Substitutions in a minibinder designed against a Stentor coeruleus PA14 domain-containing protein

The target was the PA14 domain-containing protein from Stentor coeruleus.

Target sequence: MSFFIQVCILAIAKGLSSSCPTGLNFDLTFYVTSSTNDYLACNSKLEAKAVLSDTKITGLTSIWDTSTTNNVYHCLLTKYFYVPGILISASVDVFTDDTTTMFINDVKVSEITQQICFFQSIANISSYMHQGQNKLYIDAYNNGGNGYFGYKLTIKSKLI

Starting binder sequence, the first template: MSDLFFKVSVRLVPDDDSDDDALMFVVTLTRKDGRSVDMRIPKDYFENGGTHTYELKAPGRPLVILELTLEGDELRSRIIEED

The two are predicted to dock like this:
Amino acid sequence: MSFFIQVCILAIAKGLSSSCPTGLNFDLTFYVTSSTNDYLACNSKLEAKAVLSDTKITGLTSIWDTSTTNNVYHCLLTKYFYVPGILISASVDVFTDDTTTMFINDVKVSEITQQICFFQSIANISSYMHQGQNKLYIDAYNNGGNGYFGYKLTIKSKLI
Amino acid sequence: MSDLFFKVSVRLVPDDDSDDDALMFVVTLTRKDGRSVDMRIPKDYFENGGTHTYELKAPGRPLVILELTLEGDELRSRIIEED
């Protein structure tokens, strides 16, 4: 391991190859978004595929339970995502009618407030996640009427 | 000096330290001058039939959009160079 690092440092000093870990500057941006491929466990029911809500959320895919108009108070999402390379930064956009509670790797994202029907953009949530496998958990709460929610994580990492 | 070409190649390989059931895509991004980097992602993190989008930025180069679509065991790639 250290021998390869020494060889790469010498090669970089001579301007030879970008395959060395220390000479690469490829930034990767990708998204973890709400979609109809999400599975929601709503009101303690078994997980079912999310459906599109008729109510739009600008910039997000709006989803809910198959029974969008009937007494569905909680839709729970559990989703795993993978961060390749070295994590650099992450942000989130989220909206729920009525409120969002979000956990990443079992830690509550405290920047997300309980303000009702409030589109929230949090610029820096990278401290909640890490390289490799991560768990996203969302409790989308609706106090009555039609519920719906959407989310988008924007994640930047560096390839080595 | 020369134009930058991004070339994507994909291999499906066993996970190094995993049981028989774990597979990993190794997505290699190769520049025209032969320099390359690998993006390693477990197969299970790709949605079957879905398109997964990665925006790639290198200093002094236009943004590249990499679209990856999983169909069975094959990961199909598409490159869009922006700017």

All structures and outcomes below were computed, and none has been tested experimentally.

R35Q/E55R gave a predicted loss against the starting template. In the binder's fourth strand, Glu55 had paired backbones with target Thr29 and hydrogen-bonded to target Tyr31. Arg55 kept the pairing and packed against both residues but lacked the Tyr31 bond, while binder Gln35 only grazed the target's Thr22–Leu24 loop. Either substitution could have been responsible.

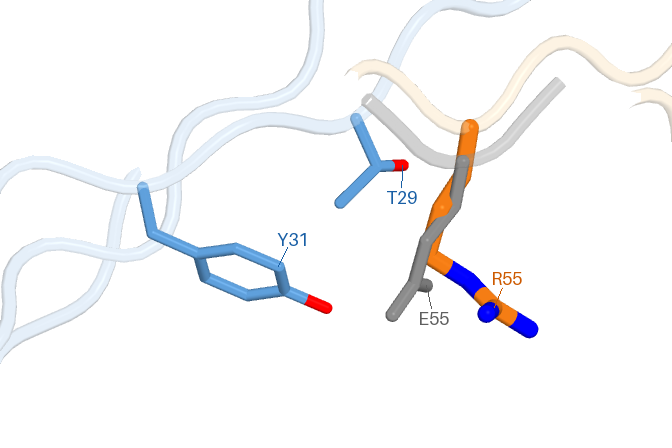
E55R beside target Thr29 and Tyr31, with the old side chain gray, the new one orange and target residues blue. These views use one predicted model apiece and draw its polar contacts as dashes; some don't hold up in repeat predictions, and the text doesn't count them.

L29I/L56V left the prediction essentially unchanged, and the template was kept. Ile29, in the binder's second strand, packed on target Phe26 as leucine had. Val56, in the fourth, reached target Phe26 as well as Leu28, although binder Met39 and Tyr54 lost contact with Leu28. These hydrophobic target residues apparently tolerated other aliphatic partners.

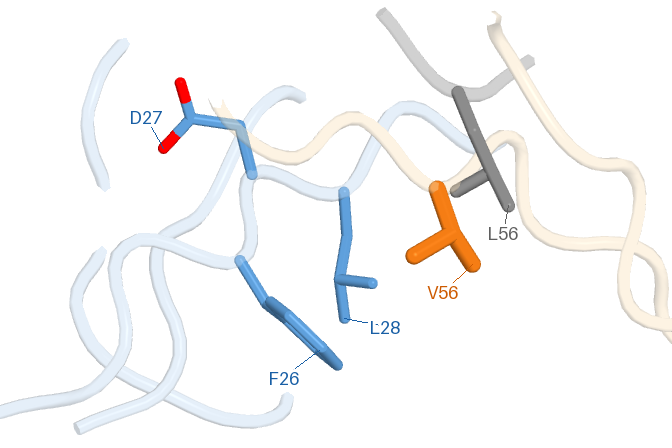
L56V with target Phe26, Asp27 and Leu28.

L29V/E55D produced a large predicted loss. Binder Val29, a carbon smaller than leucine or isoleucine, no longer reached target Phe26. Binder Asp55 kept its hydrogen bonds to target Thr29 and Tyr31 but stopped packing on the Tyr31 ring. Both shortened side chains thus gave up packing, a plausible cause.

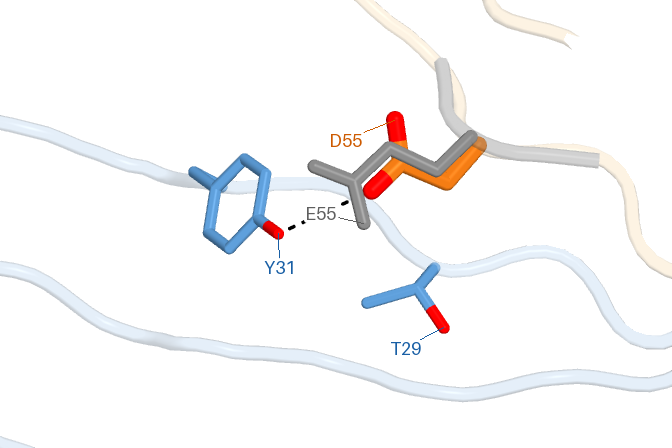
E55D with target Thr29 and Tyr31.

A large predicted loss also followed P42L/Y54F. Binder Phe54 packed on target Leu28 and Phe30 just as tyrosine had, and Leu42, in the third strand, added target Gln133 to its Tyr82 contact. Other contacts shifted, with binder Tyr45 leaving target Tyr82. Removing the rigid proline or the tyrosine hydroxyl may have disturbed the binder, but the contacts did not settle this.

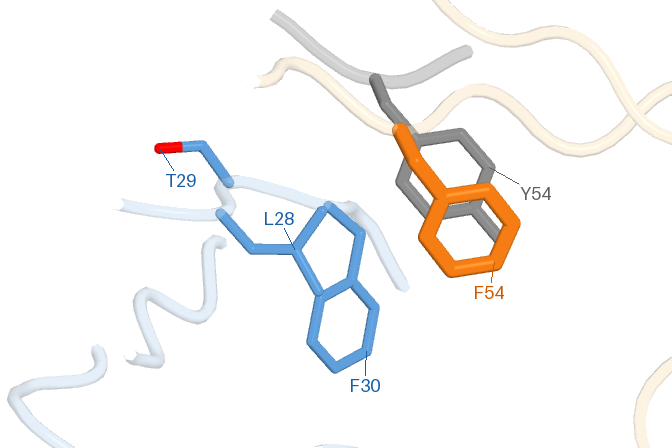
Y54F with target Leu28, Thr29 and Phe30.

K7T/G50V brought a predicted gain and became the template. Position 7, in the binder's first strand, made no lasting target contact before or after, and Val50, in a loop, only brushed target Asn37. Binder Val37 lost its contact with target Leu24. These contacts did not explain the gain.

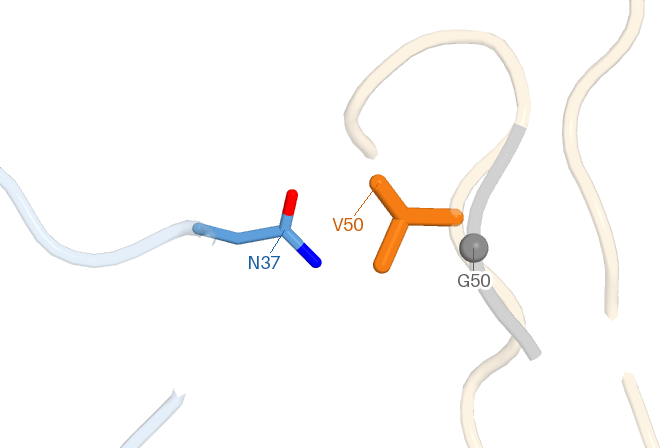
G50V with target Asn37.

With R31Y/Y45F, the prediction held level and the template stayed. Binder Arg31 had only skimmed target Asn25, whereas Tyr31 packed on target Leu24 and Phe26 and hydrogen-bonded to the Leu24 backbone. Phe45, in a binder loop, kept the packing on target Tyr80, Phe81, Tyr82 and Gln133 but, lacking a hydroxyl, lost the bond to Gln133. The effects may have been small or may have cancelled.

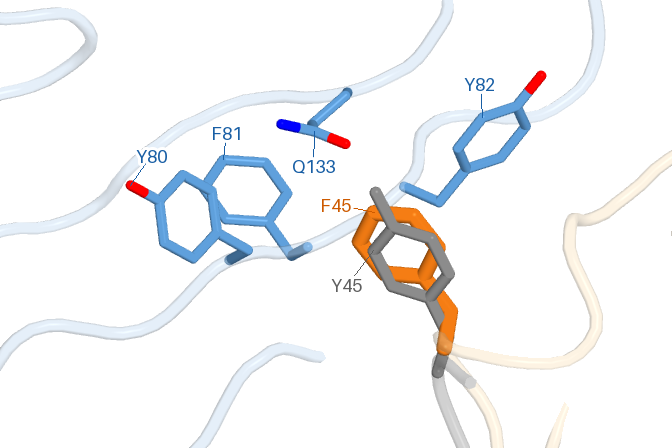
Y45F with target Tyr80, Phe81, Tyr82 and Gln133.

I41V/L56F resulted in a predicted loss. The smaller Val41, in the binder's third strand, kept target Tyr82 but lost Pro84. Binder Phe56 added target Leu159 to its Phe26 and Leu28 contacts, while binder Phe5 left Phe26. Thinner packing at 41 or crowding by the ring at 56 could have been the cause.

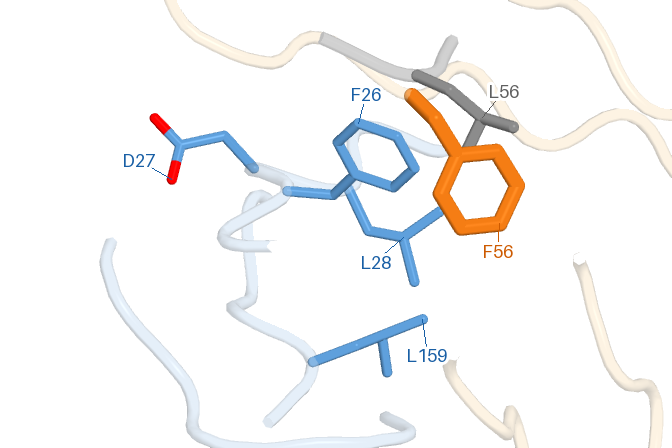
L56F with target Phe26, Asp27, Leu28 and Leu159.

For L29V/Y54N the predicted loss was large, and the binder could not be placed reliably on the target. In the template, binder Leu29 had covered target Phe26, and binder Tyr54 had covered target Leu28 and Phe30. Shrinking one and making the other small and polar probably removed too much hydrophobic surface.

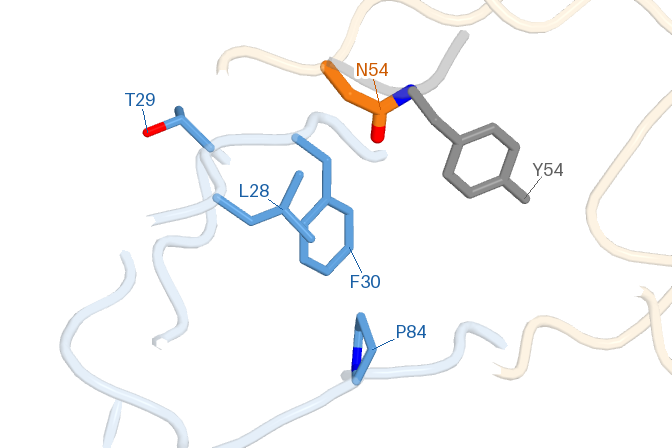
Y54N with target Leu28, Thr29, Phe30 and Pro84.

M39I/L56K led to a large predicted loss. Ile39, in the binder's third strand, retained methionine's contacts with target Leu28, Pro84 and Leu159. Binder Lys56 hydrogen-bonded to the backbone of target Asn25 but left Phe26, and binder Lys57 lost its backbone pairing with target Asp27. A charge among hydrophobic residues may have loosened the strand pairing, though this was not tested alone.

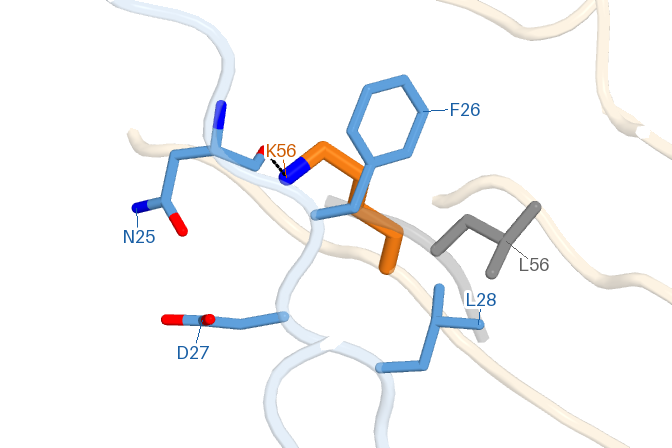
L56K with target Asn25, Phe26, Asp27 and Leu28.

F5Y/V37Y registered a predicted loss. Binder Tyr5 still packed on target Phe26. Val37, in the binder's third strand, had touched target Phe26, Leu159 and Ile160; tyrosine kept only Leu159 and hydrogen-bonded to the backbone of target Gly85. Binder Ile41 and Tyr45 also lost contacts, suggesting that the ring fitted poorly where the compact valine had sat.

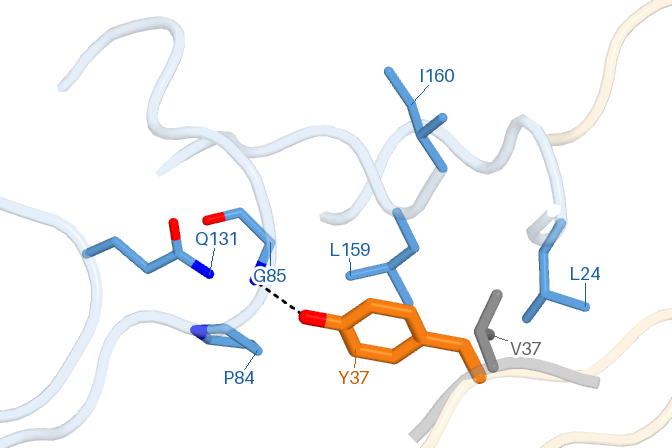
V37Y, with the old binder laid onto the new pose, beside target Leu24, Pro84, Gly85, Gln131, Leu159 and Ile160.

The outcome of F6W/Y45F was a predicted loss. Trp6, in the binder's N-terminal loop, added target Leu24 to its Phe26 contact, but neighboring Phe5 lost Phe26. Binder Phe45 held target Phe81 and Tyr82 while losing Tyr80 and Gln133. Because Y45F had been tolerated earlier, the bulky tryptophan was the likelier cause.

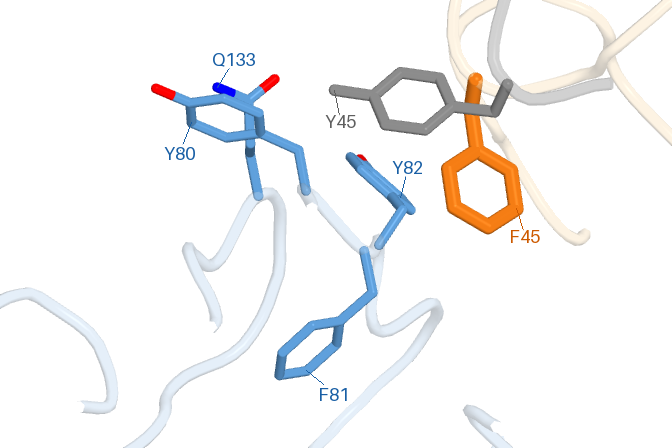
Y45F with target Tyr80, Phe81, Tyr82 and Gln133.

Y45F/P59D made no appreciable difference to the prediction and was not adopted. Binder Phe45 preserved tyrosine's packing without the hydrogen bond to target Gln133, and Asp59, in a binder loop, gave up only a marginal contact with target Asn25. The ring at 45 seemed to matter more than its hydroxyl.

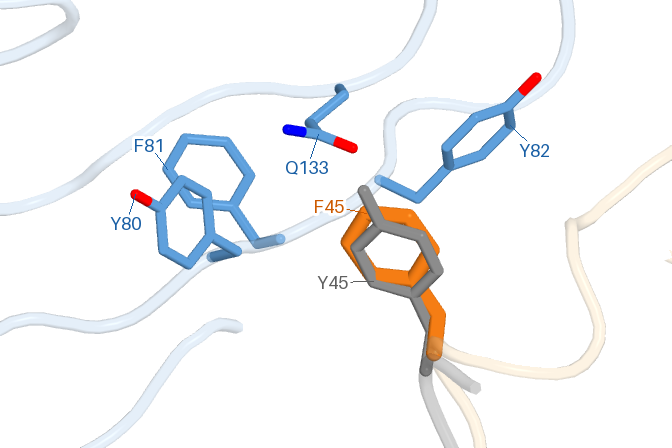
Y45F with target Tyr80, Phe81, Tyr82 and Gln133.

F6Y/E55D was predicted to match the template, which was retained. Binder Tyr6 stayed on target Phe26 and hydrogen-bonded to the backbone of target Gly23, while binder Arg31 gained bonds to the backbones of target Cys20 and Thr22. Binder Asp55 still paired with target Thr29 but lost Tyr31 altogether. That contact was apparently dispensable or compensated here, which pointed toward L29V in the earlier L29V/E55D design.

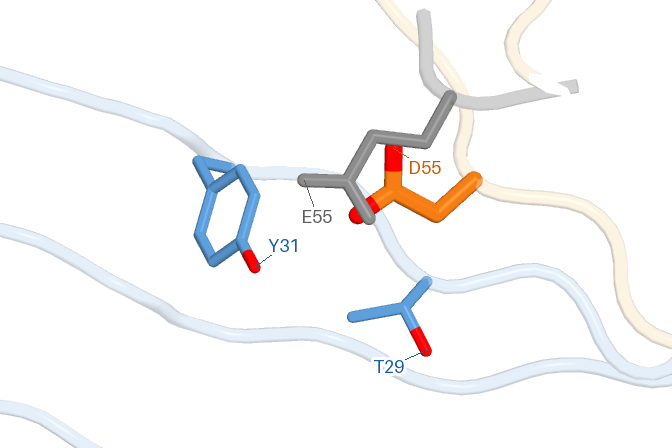
E55D with target Thr29 and Tyr31.

R40V/A58K incurred a predicted loss. Binder position 40 remained at the fringe of target Tyr82 and Pro84. Lys58, in the loop after the binder's fourth strand, kept alanine's contact with target Phe26 and hydrogen-bonded to the backbone of target Gly23. However, binder Leu29 and Val37 both lost Phe26, perhaps displaced by the long lysine, and binder Ile41 lost target Pro84.

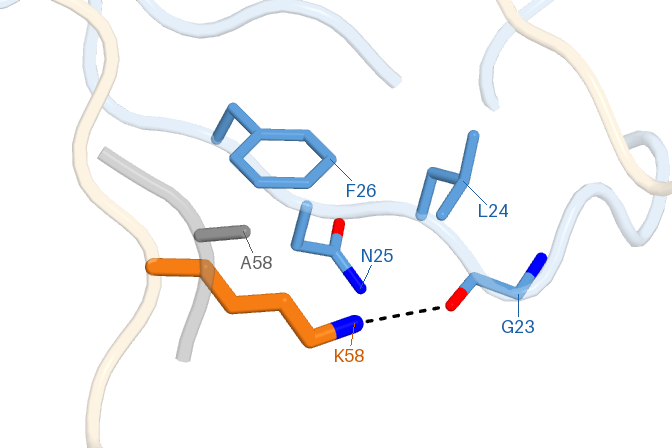
A58K with target Gly23, Leu24, Asn25 and Phe26.

R31D/A58S yielded a predicted gain and replaced the template. Binder Ser58 stayed against target Phe26 and added a hydrogen bond to the backbone of target Asn25. Binder Asp31 only grazed target Leu24, but binder Phe6, Val37 and Arg61 now packed on that leucine, while Phe5 left Phe26. Serine probably supplied a polar contact without crowding, and removing the long arginine may have made room around Leu24; neither was tested alone.

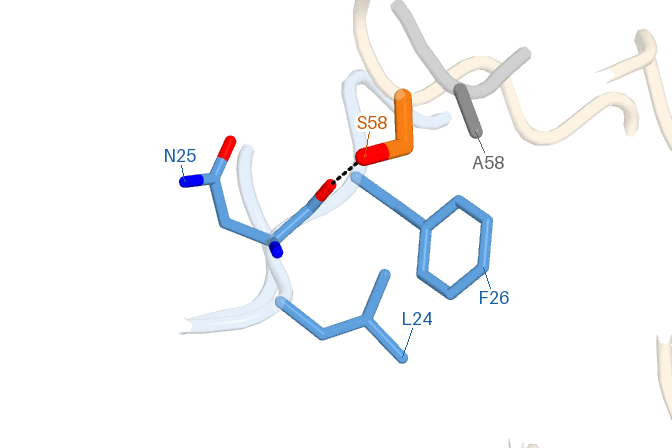
A58S with target Leu24, Asn25 and Phe26.

D44S/T51I had no clear predicted effect, so the template stood. Both positions lay in a binder loop and made no stable target contact before or after substitution.

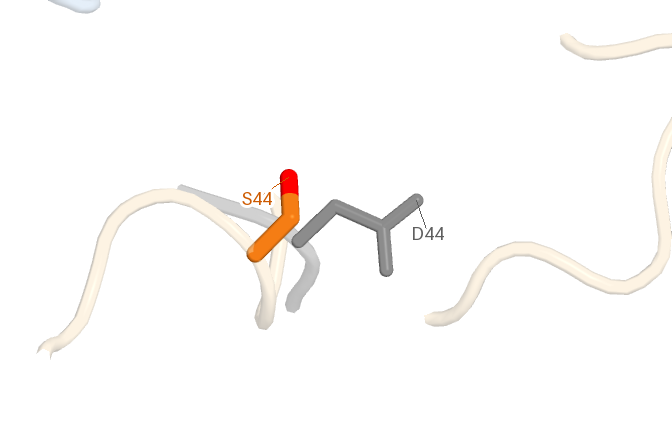
D44S, with no target residue near enough to draw.

The prediction was likewise unmoved by N48E/T51I, and the template remained. Neither binder loop position engaged the target, so the added charge and hydrophobic surface presumably had nothing to act on.

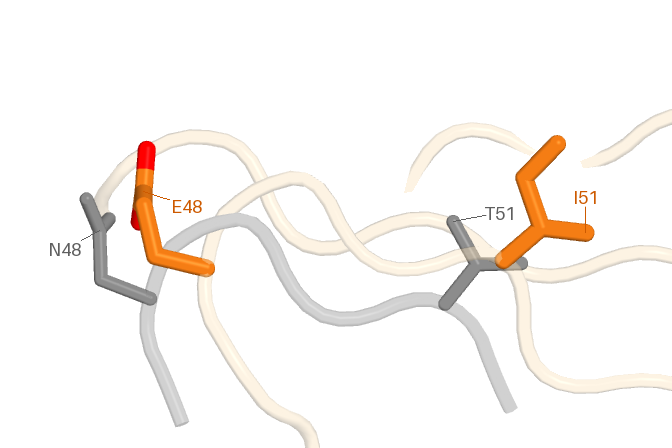
N48E/T51I, with no target residue near enough to draw.

The best design combined K7T/G50V with R31D/A58S. It showed a large predicted gain over the starting binder, and its interface was modelled with confidence.

Final binder sequence: MSDLFFTVSVRLVPDDDSDDDALMFVVTLTDKDGRSVDMRIPKDYFENGVTHTYELKSPGRPLVILELTLEGDELRSRIIEED

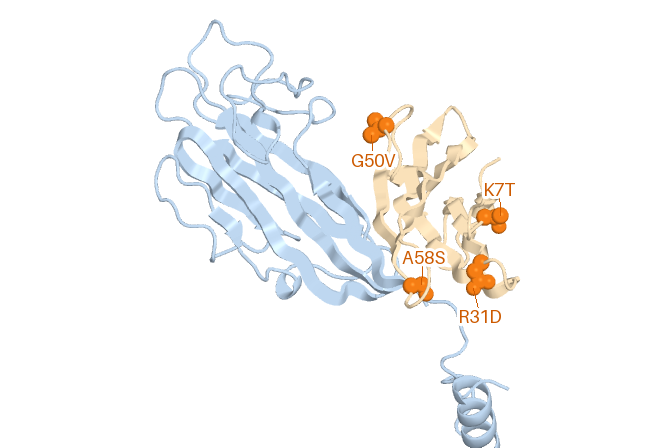
The final complex, with the target pale blue, the binder pale orange and side chains that differ from the start as orange spheres.

Taken together, the predictions favored a binder that paired its fourth strand with the target, through the backbones of binder residues 55 and 57 against target Thr29 and Asp27, and covered the adjacent hydrophobic surface. Target Phe26 was enclosed by binder Phe6, Leu29, Val37, Leu56 and Ser58. The preferred side chains were phenylalanine or tyrosine at 6, leucine or isoleucine at 29, valine at 37, leucine or valine at 56, and a small residue at 58, where serine could also bond to the target backbone. Binder Tyr54 covered target Leu28 and Phe30, and binder Met39 covered target Pro84 and Leu159. Binder Ile41, Pro42 and an aromatic ring at 45 held target Tyr82.

Because substitutions came in pairs, individual liabilities were inferred. The predictions argued against valine at binder position 29, larger rings at 6, 37 or 56, lysine at 56 or 58, arginine at 55, and replacing Met39, Ile41, Pro42 or Tyr54 with the residues tried. New hydrogen bonds did not rescue designs that lost hydrophobic packing around target Phe26, and the substitutions at binder loop positions 44, 48 and 51 offered no predicted benefit.